Antibody Fv variants against a helical site on an ESAT-6-like protein

The site on this ESAT-6-like protein from Actinomycetes is a helical surface where a few aliphatic side chains lie among many charged and polar ones. A binder has to cover that surface while finding partners for the polar groups it removes from water. All structures and binding outcomes here are computed predictions, with no measured affinities behind them.

Target sequence: MAGMIGLDVEQVNALGDKLNHGAQEIKELVQKLNAALNGVQWKGTDGDKFRDEWHHQHVTQLNKVADALQHAGQTAKKNAQNQQQTSSAL

Starting Fv: VH: QVQLVQSGAEVKKPGASVKVSCKASGYTFTSHSINWVRQAPGQGLEWMGWIKPSNGVTDYAQKVQGRVTMTADTSTSTAYMDLRSLRSDDTAVYYCARSRYRSKSIVYDVWGQGTTVTVSS VL: DIVMTQTPLSLSVTPGQPASISCKSSQSLVNILDITLLYWYLQKPGQPPQLLIYEVSNRFSGVPDRFSGSGSGTDFTLKISRVEAEDVGIYYCMQSRQEPVTFGQGTKVEIK

In silico complex, binder last:
């Protein structure tokens, strides 16, 4: 890598990989918790309230966080790729 | 029988506010969220946001953020949508809809009859 | 925002004939739980929307078996095997994968 102004291609690419991995870890956690919830016999209005909150709020928000990490990872890797191509042209 | 019954039609001038009510019956009001969806004349459906009646938590569509307040009164099993600073493009039929977990996801399984709000000068 | 595009926007159908409505999303509707969050609603004249199909292909309670949904990822189809007079109205696809929840433009189904 041509270590130039403000962008370390190797470090930025590694950050992108870590962000993508973080998104996958969130997905796996959400799937584990959902499986645990599905294994519980929790009937009645309190169970309905919990499932509404889980699916309507928490899954939705965790999905937003995972999406954001995936987009950030893709952006970092694209920036590193662009810098590597520019440096190679010199 | 699960029902959502909404308040009657309203005619408003630009700059005014409107508060639409949605009274729930036939289920435990605090166990499910209420969504608000509107439909301008001759147009499709536009989601506005939701409220969780048990704790008052809300989430609003960005287009109406800052002008809308959704509330719920658990003692009367009634949800409210208050839209302020009305403009002519707020003319629409406003629906409330119950969210319910079904199978693997949330569906809108029960809708109110709609409330027509007309904003004209 | 996820854009939902329906085609056609209008159908005129002879009773007893099939109808098919396409819905395409601008991005995948598969969520973190690997569930595809695509729904179909029917709005009959003068009525609020009513749920027909949830999670792509599941018929809601009371919906006749002449309604079927299919598709994956970004491409979805609602089929009515034999259109009846009570099927007249505007059909909407909806996604809840990402807020804001968005609907297609609607497909108006009319008899003849």
């Amino acid at each position: 890598m041509a270590g130039m102004i403000g962008l370390d291609v190797e470090q930025v690419n590694a950050l992108g990989d870590k962000l993508n991995h973080g998104a996958q870890e969130i997905k796996e956690l959400v799937q584990k918790l959902n499986a645990a919830l599905n294994g519980v016999q929790w009937k009645g209005t309190d169970g309905d309230k919990f499932r509404d909150e889980w699916h309507h709020q928490h899954v939705t928000q965790l999905n937003k966080v995972a999406d954001a990490l995936q987009h950030a990872g893709q952006t970092a890797k694209k920036n590193a790729q662009n810098q590597q191509q520019t440096s190679s042209a010199l | 029988q699960v029902q959502l019954v909404q308040s009657g039609a309203e005619v408003k001038k630009p700059g005014a506010s409107v508060k639409v009510s949605c009274k729930a019956s036939g289920y435990t009001f605090t166990s499910h969220s209420i969504n608000w969806v509107r439909q301008a004349p001759g147009q499709g459906l536009e989601w506005m946001g939701w409220i969780k009646p048990s704790n008052g938590v809300t989430d609003y569509a960005q287009k109406v953020q800052g002008r809308v307040t959704m509330t719920a009164d658990t003692s009367t099993s009634t949800a409210y949508m208050d839209l302020r600073s009305l403009r002519s493009d707020d003319t629409a039929v406003y629906y409330c809809a119950r969210s319910r977990y079904r199978s693997k996801s949330i569906v809108y399984d029960v809708w109110g009859q709609g409330t027509t709000v007309t904003v004209s000068s | 925002d996820i854009v939902m595009t329906q085609t056609p926007l209008s159908l005129s159908v002879t009773p007893g004939q099939p109808a098919s409505i396409s819905c395409k999303s601008s991005q995948s509707l598969v969520n973190i739980l690997d569930i595809t969050l695509l729904y179909w609603y029917l709005q009959k004249p003068g009525q609020p929307p009513q749920l027909l199909i949830y999670e792509v292909s599941n018929r809601f309670s009371g919906v006749p078996d002449r309604f079927s949904g299919s598709g994956s990822g970004t491409d979805f189809t609602l089929k009515i095997s034999r259109v009846e007079a009570e099927d007249v109205g505007i059909y909407y696809c909806m996604q809840s994968r990402q807020e804001p929840v968005t609907f297609g433009q609607g497909t108006k189904v009319e008899i003849k």

Binder residues carry H: or L: for the heavy or light chain, and target residues have no prefix. Numbering is sequential along each chain. Each variant is compared with the parent sequence, the best design up to that point.

(1) L:L33->F changes a CDR-L1 leucine that rests against V30, Q31, N34 and V59. The interface is predicted to be far less stable, and the edit is dropped. No reliable bound structure emerges; the phenyl ring may be too bulky for the leucine's space.

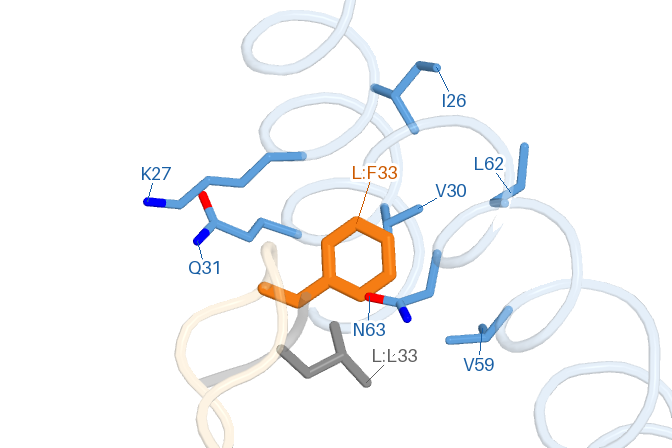
L:L33->F near V30, Q31 and V59, with the old side chain gray, the new one orange and target residues blue. Dashes in these pictures mark polar contacts in a single prediction; a bond that most other predictions lack is treated as absent in the text.

(2) L:I32->D replaces a CDR-L1 isoleucine that lies against I26, K27, V30 and N63 while its backbone hydrogen-bonds to Q31 and N63. Carrying this edit, the Fv is expected to bind far worse than the parent sequence, which stands. Its placement is uncertain, but burying a carboxylate among aliphatic groups is probably costly.

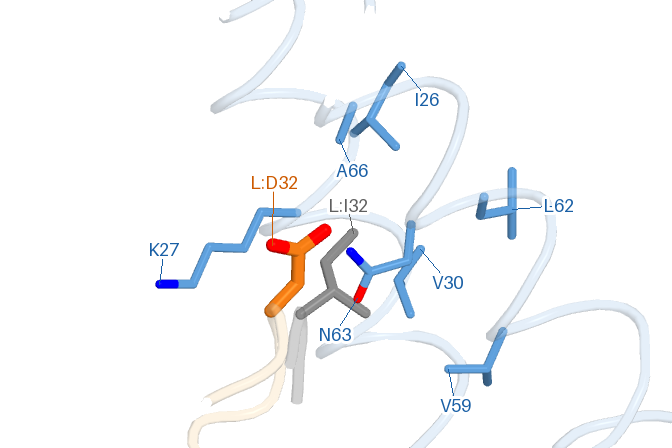
L:I32->D laid onto the pose of the parent sequence, near I26, K27, V30 and N63.

(3) L:N31->Y alters a CDR-L1 asparagine that only grazes V59 and N63. Predicted binding deteriorates sharply, and the asparagine stays. The complex cannot be modelled with confidence. Tyrosine may crowd the helix or distort the loop that presents L:I32 and L:L33.

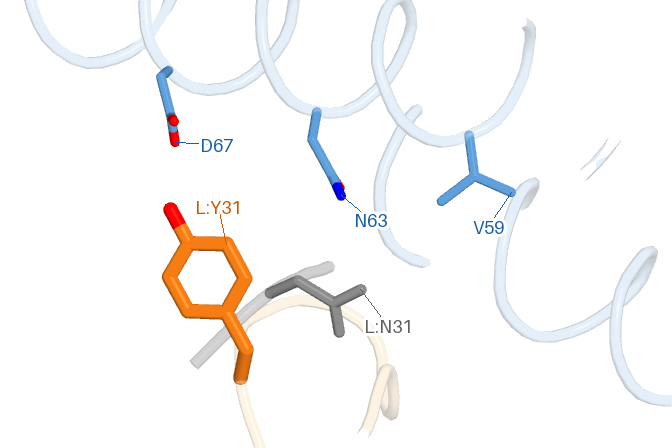
L:N31->Y beside V59, N63 and D67.

(4) L:I32->T puts threonine where isoleucine meets I26, K27, V30 and N63. The modelled interface is much less stable, so the edit is not kept. No dependable pose results. Threonine retains the beta branch, which suggests that the site also needs isoleucine's length and nonpolar surface.

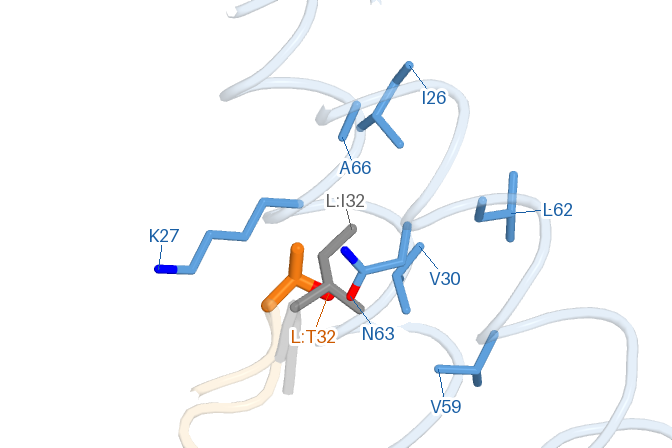
L:I32->T overlaid on the pose of the parent sequence, with I26, K27, V30 and N63.

(5) H:S31->A removes a CDR-H1 hydroxyl that hydrogen-bonds to the backbone of T45. With alanine, the Fv is predicted to bind better, and this variant becomes the parent sequence. H:A31 lightly contacts T45, D48, K49 and D52. H:K52 gains a hydrogen bond to the K49 backbone, while H:S33 stops packing against H56. The old hydrogen bond may not have repaid the cost of desolvating the hydroxyl.

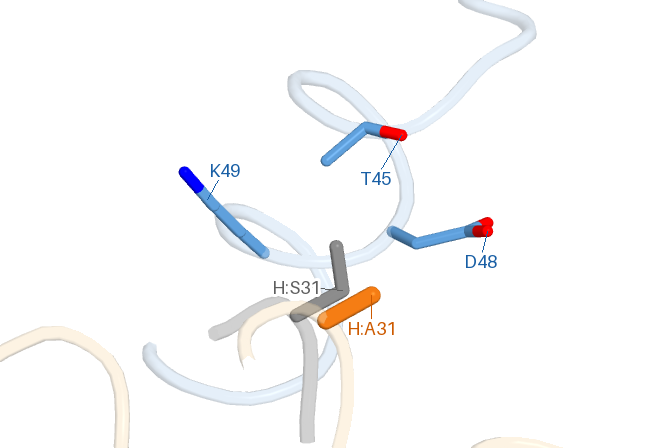
H:S31->A with T45, D48 and K49.

(6) L:I32->T, now alongside H:A31, again shortens the side chain facing I26, K27, V30 and N63. Computed binding falls steeply, and isoleucine is retained. The bound arrangement is again unresolved, and the heavy-chain edit apparently cannot offset poorer packing here.

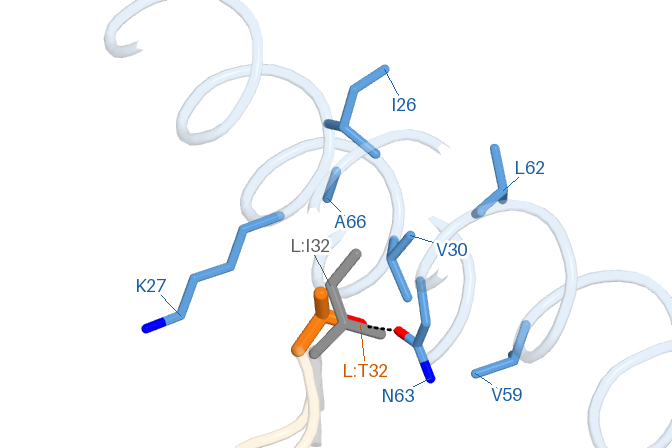
L:I32->T among I26, K27, V30 and N63.

(7) H:K104->D reverses the charge of a CDR-H3 residue that brushes H55. The interface is expected to be less stable, and lysine remains. The aspartate hydrogen-bonds to N38, and H:S33 regains its contact with H56. These gains do not explain the result, though repulsion from the acidic stretch around D52 may contribute.

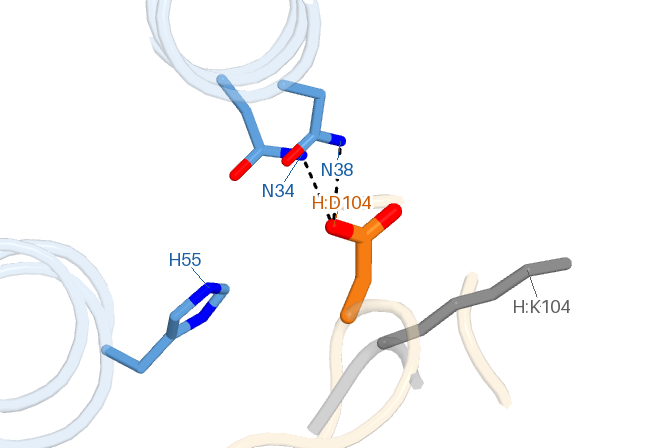
H:K104->D near N34, N38 and H55.

(8) H:N35->G removes a CDR-H1 side chain in marginal contact with H56. This Fv is predicted to bind far more weakly than the parent sequence and is set aside. No trustworthy pose is available. Because the original contact is so slight, the asparagine probably matters by supporting the heavy-chain loops.

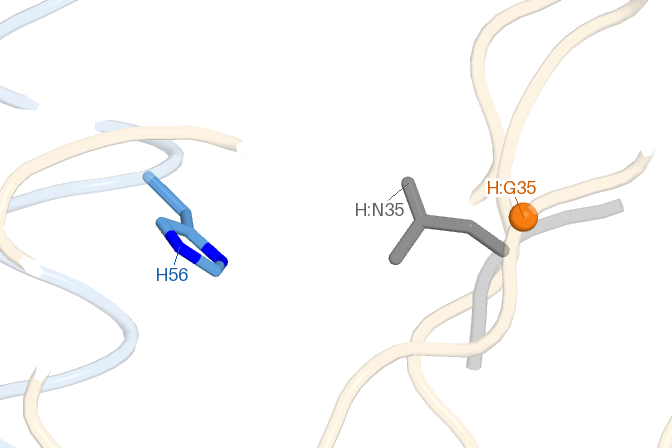
H:N35->G beside H56.

(9) H:Y101->N replaces the CDR-H3 ring that lies against R51 and H55. Modelled binding deteriorates greatly, and the edit is discarded. The asparagine touches and hydrogen-bonds to H55, and H:S33 again meets H56, but packing on R51 disappears. A small amide seems a poor substitute for an aromatic face spanning arginine and histidine.

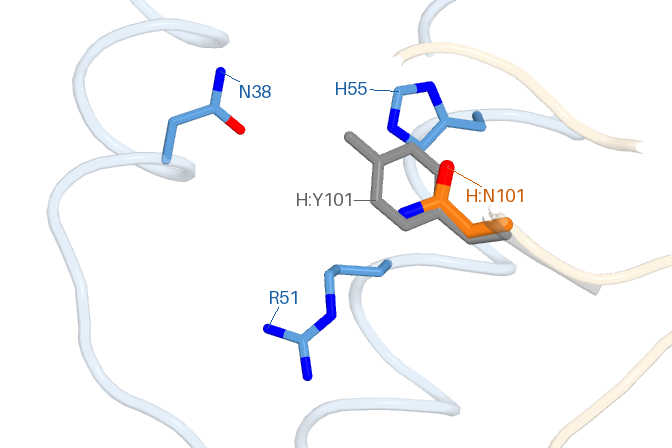
H:Y101->N with N38, R51 and H55.

(10) H:S99->L exchanges a CDR-H3 serine that hydrogen-bonds to H56 for a larger, nonpolar residue. The computed interface is less stable, so serine stays. Leucine packs against H56 without that bond. H:H32 also leaves D48, and H:S33 loses its hydrogen bonds to D52, suggesting that the added bulk displaces CDR-H1.

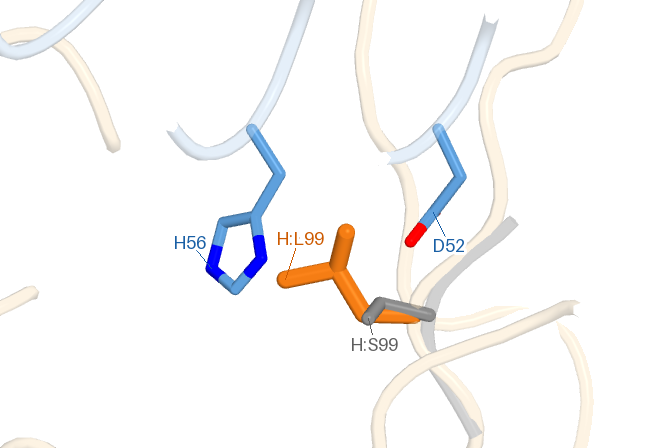
H:S99->L near D52 and H56.

(11) H:V57->I enlarges a CDR-H2 residue resting on Q57. The variant is expected to bind like the parent sequence and is not carried forward. Isoleucine makes the same contact, so its extra carbon seems to add little.

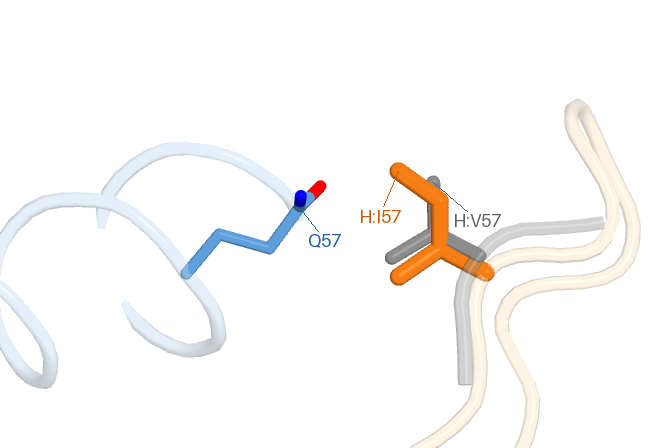
H:V57->I beside Q57.

(12) H:Y108->R changes a CDR-H3 tyrosine with no persistent target contact. Predicted binding improves, and the edit joins the parent sequence. The arginine only skims H56, and the H:S33 backbone loses its hydrogen bond to D52. The contacts do not account for the gain; longer-range attraction to the target's acidic residues is one possibility.

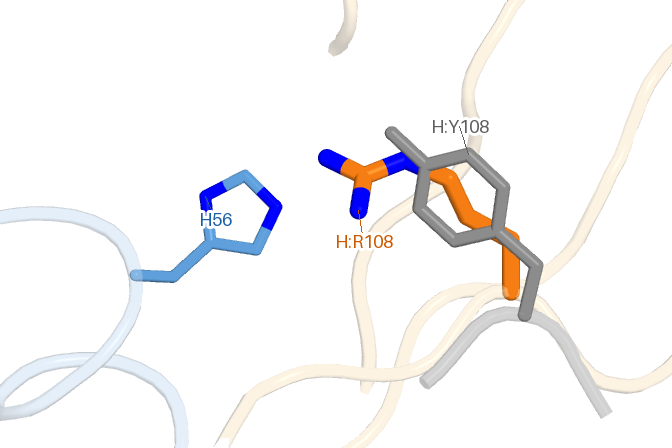
H:Y108->R with H56.

(13) H:Y101->N, this time with H:R108 present, removes the ring covering R51 and H55. The interface is predicted to be far less stable, and tyrosine is kept. Here asparagine packs against R51 and hydrogen-bonds to H55. Reaching both residues is apparently insufficient without the ring's broad surface.

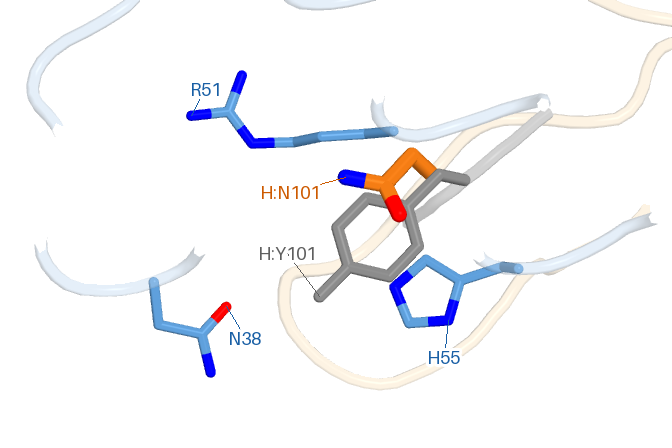
H:Y101->N near N38, R51 and H55.

(14) L:I32->S puts a small polar residue where isoleucine contacts I26, K27, V30 and N63. Carrying serine, the Fv is computed to bind far worse, and the parent sequence stands. Serine keeps the K27 contact and backbone hydrogen bonds and adds a bond to N63, while L:E99 reaches T60. However, packing on I26 and V30 is lost, as are the links from L:D34 to K27 and Q31. As with aspartate and threonine, lost hydrophobic contact is the likely cause.

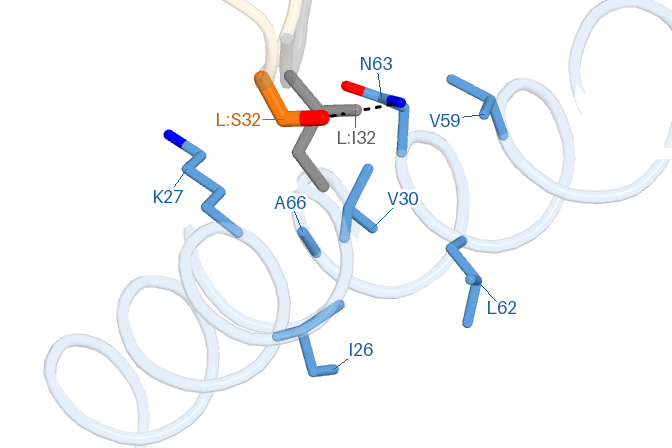
L:I32->S among I26, K27, V30 and N63.

(15) L:L33->F, on the current parent sequence, replaces the leucine touching V30, Q31, N34 and V59. Predicted binding again deteriorates sharply, and leucine stays. The Fv has no well-defined placement, consistent with a size or shape limit that the heavy-chain edits do not relieve.

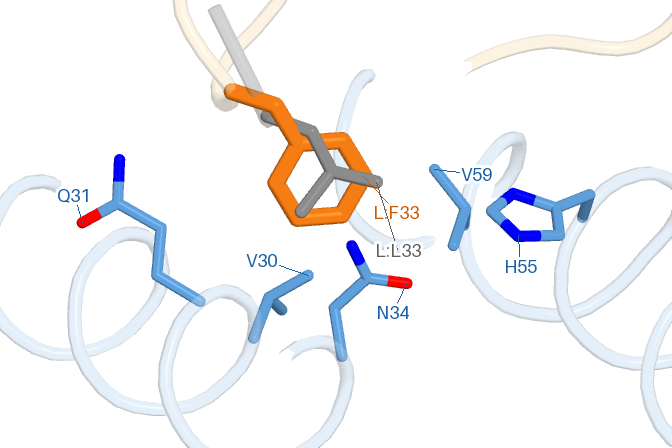
L:L33->F with V30, Q31, N34, H55 and V59.

(16) H:W50->Q removes a CDR-H2 indole lying against H56 and Q57. The modelled interface is about as stable as before, and the edit is not adopted. Glutamine hydrogen-bonds to H56. D52 loses its H:S33 hydrogen bond and H:K52 salt bridge but gains bonds to H:H32 and the H:Y101 backbone, while L:E99 pairs with K64. These exchanges plausibly cancel.

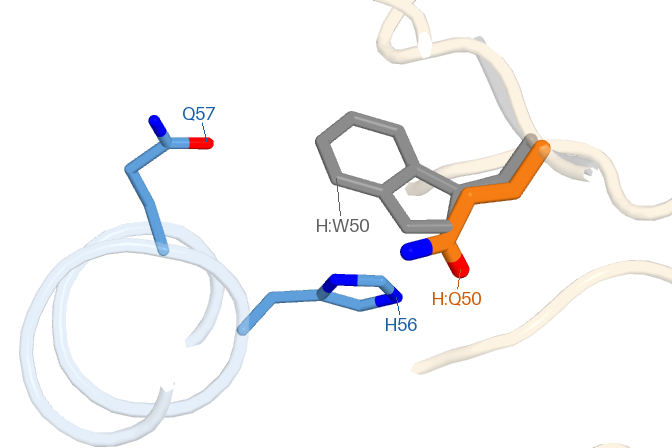
H:W50->Q beside H56 and Q57.

(17) H:H32->N replaces a CDR-H1 histidine that sits against D48. The Fv is predicted to bind much like the parent sequence, which is retained. Asparagine makes only a glancing contact with D52, so the packing on D48 probably contributes little.

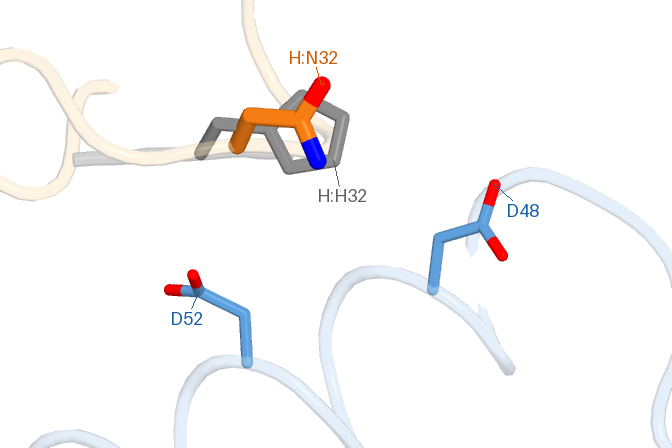
H:H32->N near D48 and D52.

(18) H:K52->N removes the CDR-H2 lysine that forms a salt bridge with D52. Computed binding improves, and the edit is kept. Asparagine lightly touches D52, E53 and Q57, while the H:S33 backbone regains its hydrogen bond to D52 and H:V57 settles against Q57. The shorter side chain may let its neighbours seat better, outweighing the lost ion pair.

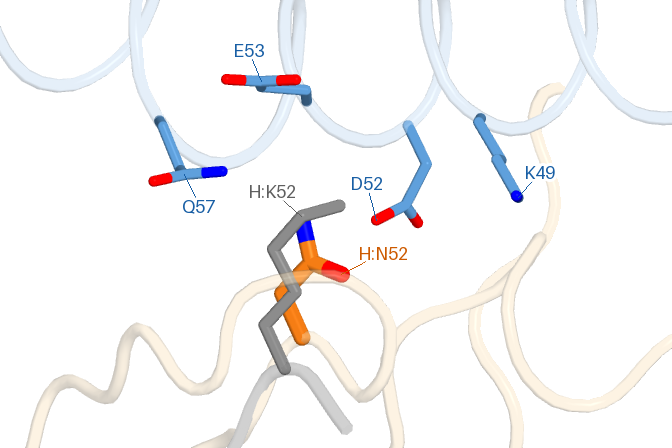
H:K52->N with K49, D52, E53 and Q57.

The best design overall carries H:S31->A, H:Y108->R and H:K52->N. It is predicted to bind far better than the starting Fv, and its interface is modelled with confidence.

Final Fv: VH: QVQLVQSGAEVKKPGASVKVSCKASGYTFTAHSINWVRQAPGQGLEWMGWINPSNGVTDYAQKVQGRVTMTADTSTSTAYMDLRSLRSDDTAVYYCARSRYRSKSIVRDVWGQGTTVTVSS VL: DIVMTQTPLSLSVTPGQPASISCKSSQSLVNILDITLLYWYLQKPGQPPQLLIYEVSNRFSGVPDRFSGSGSGTDFTLKISRVEAEDVGIYYCMQSRQEPVTFGQGTKVEIK

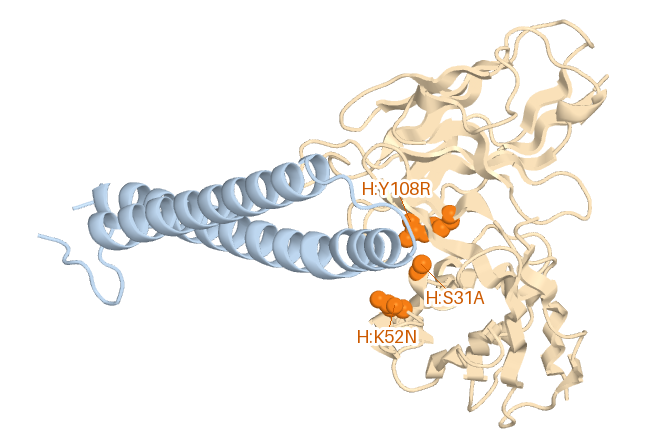
The whole final complex, with the target pale blue, the binder pale orange and side chains that differ from the start as orange spheres.

The predictions favor closely fitting aliphatic side chains in CDR-L1: isoleucine at L:32 against I26 and V30, and leucine at L:33 against V30 and V59. In CDR-H3 they favor an aromatic ring at H:101 across R51 and H55, and a small hydrogen-bonding residue at H:99 facing H56. In the final model, H:I106 also covers H55 and H56, H:S33 bonds to D52, and salt bridges join L:D34 to K27, L:R97 to D67, and both H:D59 and L:E99 to K64.

Around these contacts, the predictions prefer alanine at H:31, asparagine at H:52 and arginine at H:108, and tolerate the edits tried at H:32, H:50 and H:57. They disfavor polar residues at L:32, aromatic bulk at L:31 or L:33, glycine at H:35, leucine at H:99, asparagine at H:101 and aspartate at H:104. At L:32 and H:101, a new hydrogen bond is not expected to make up for lost packing.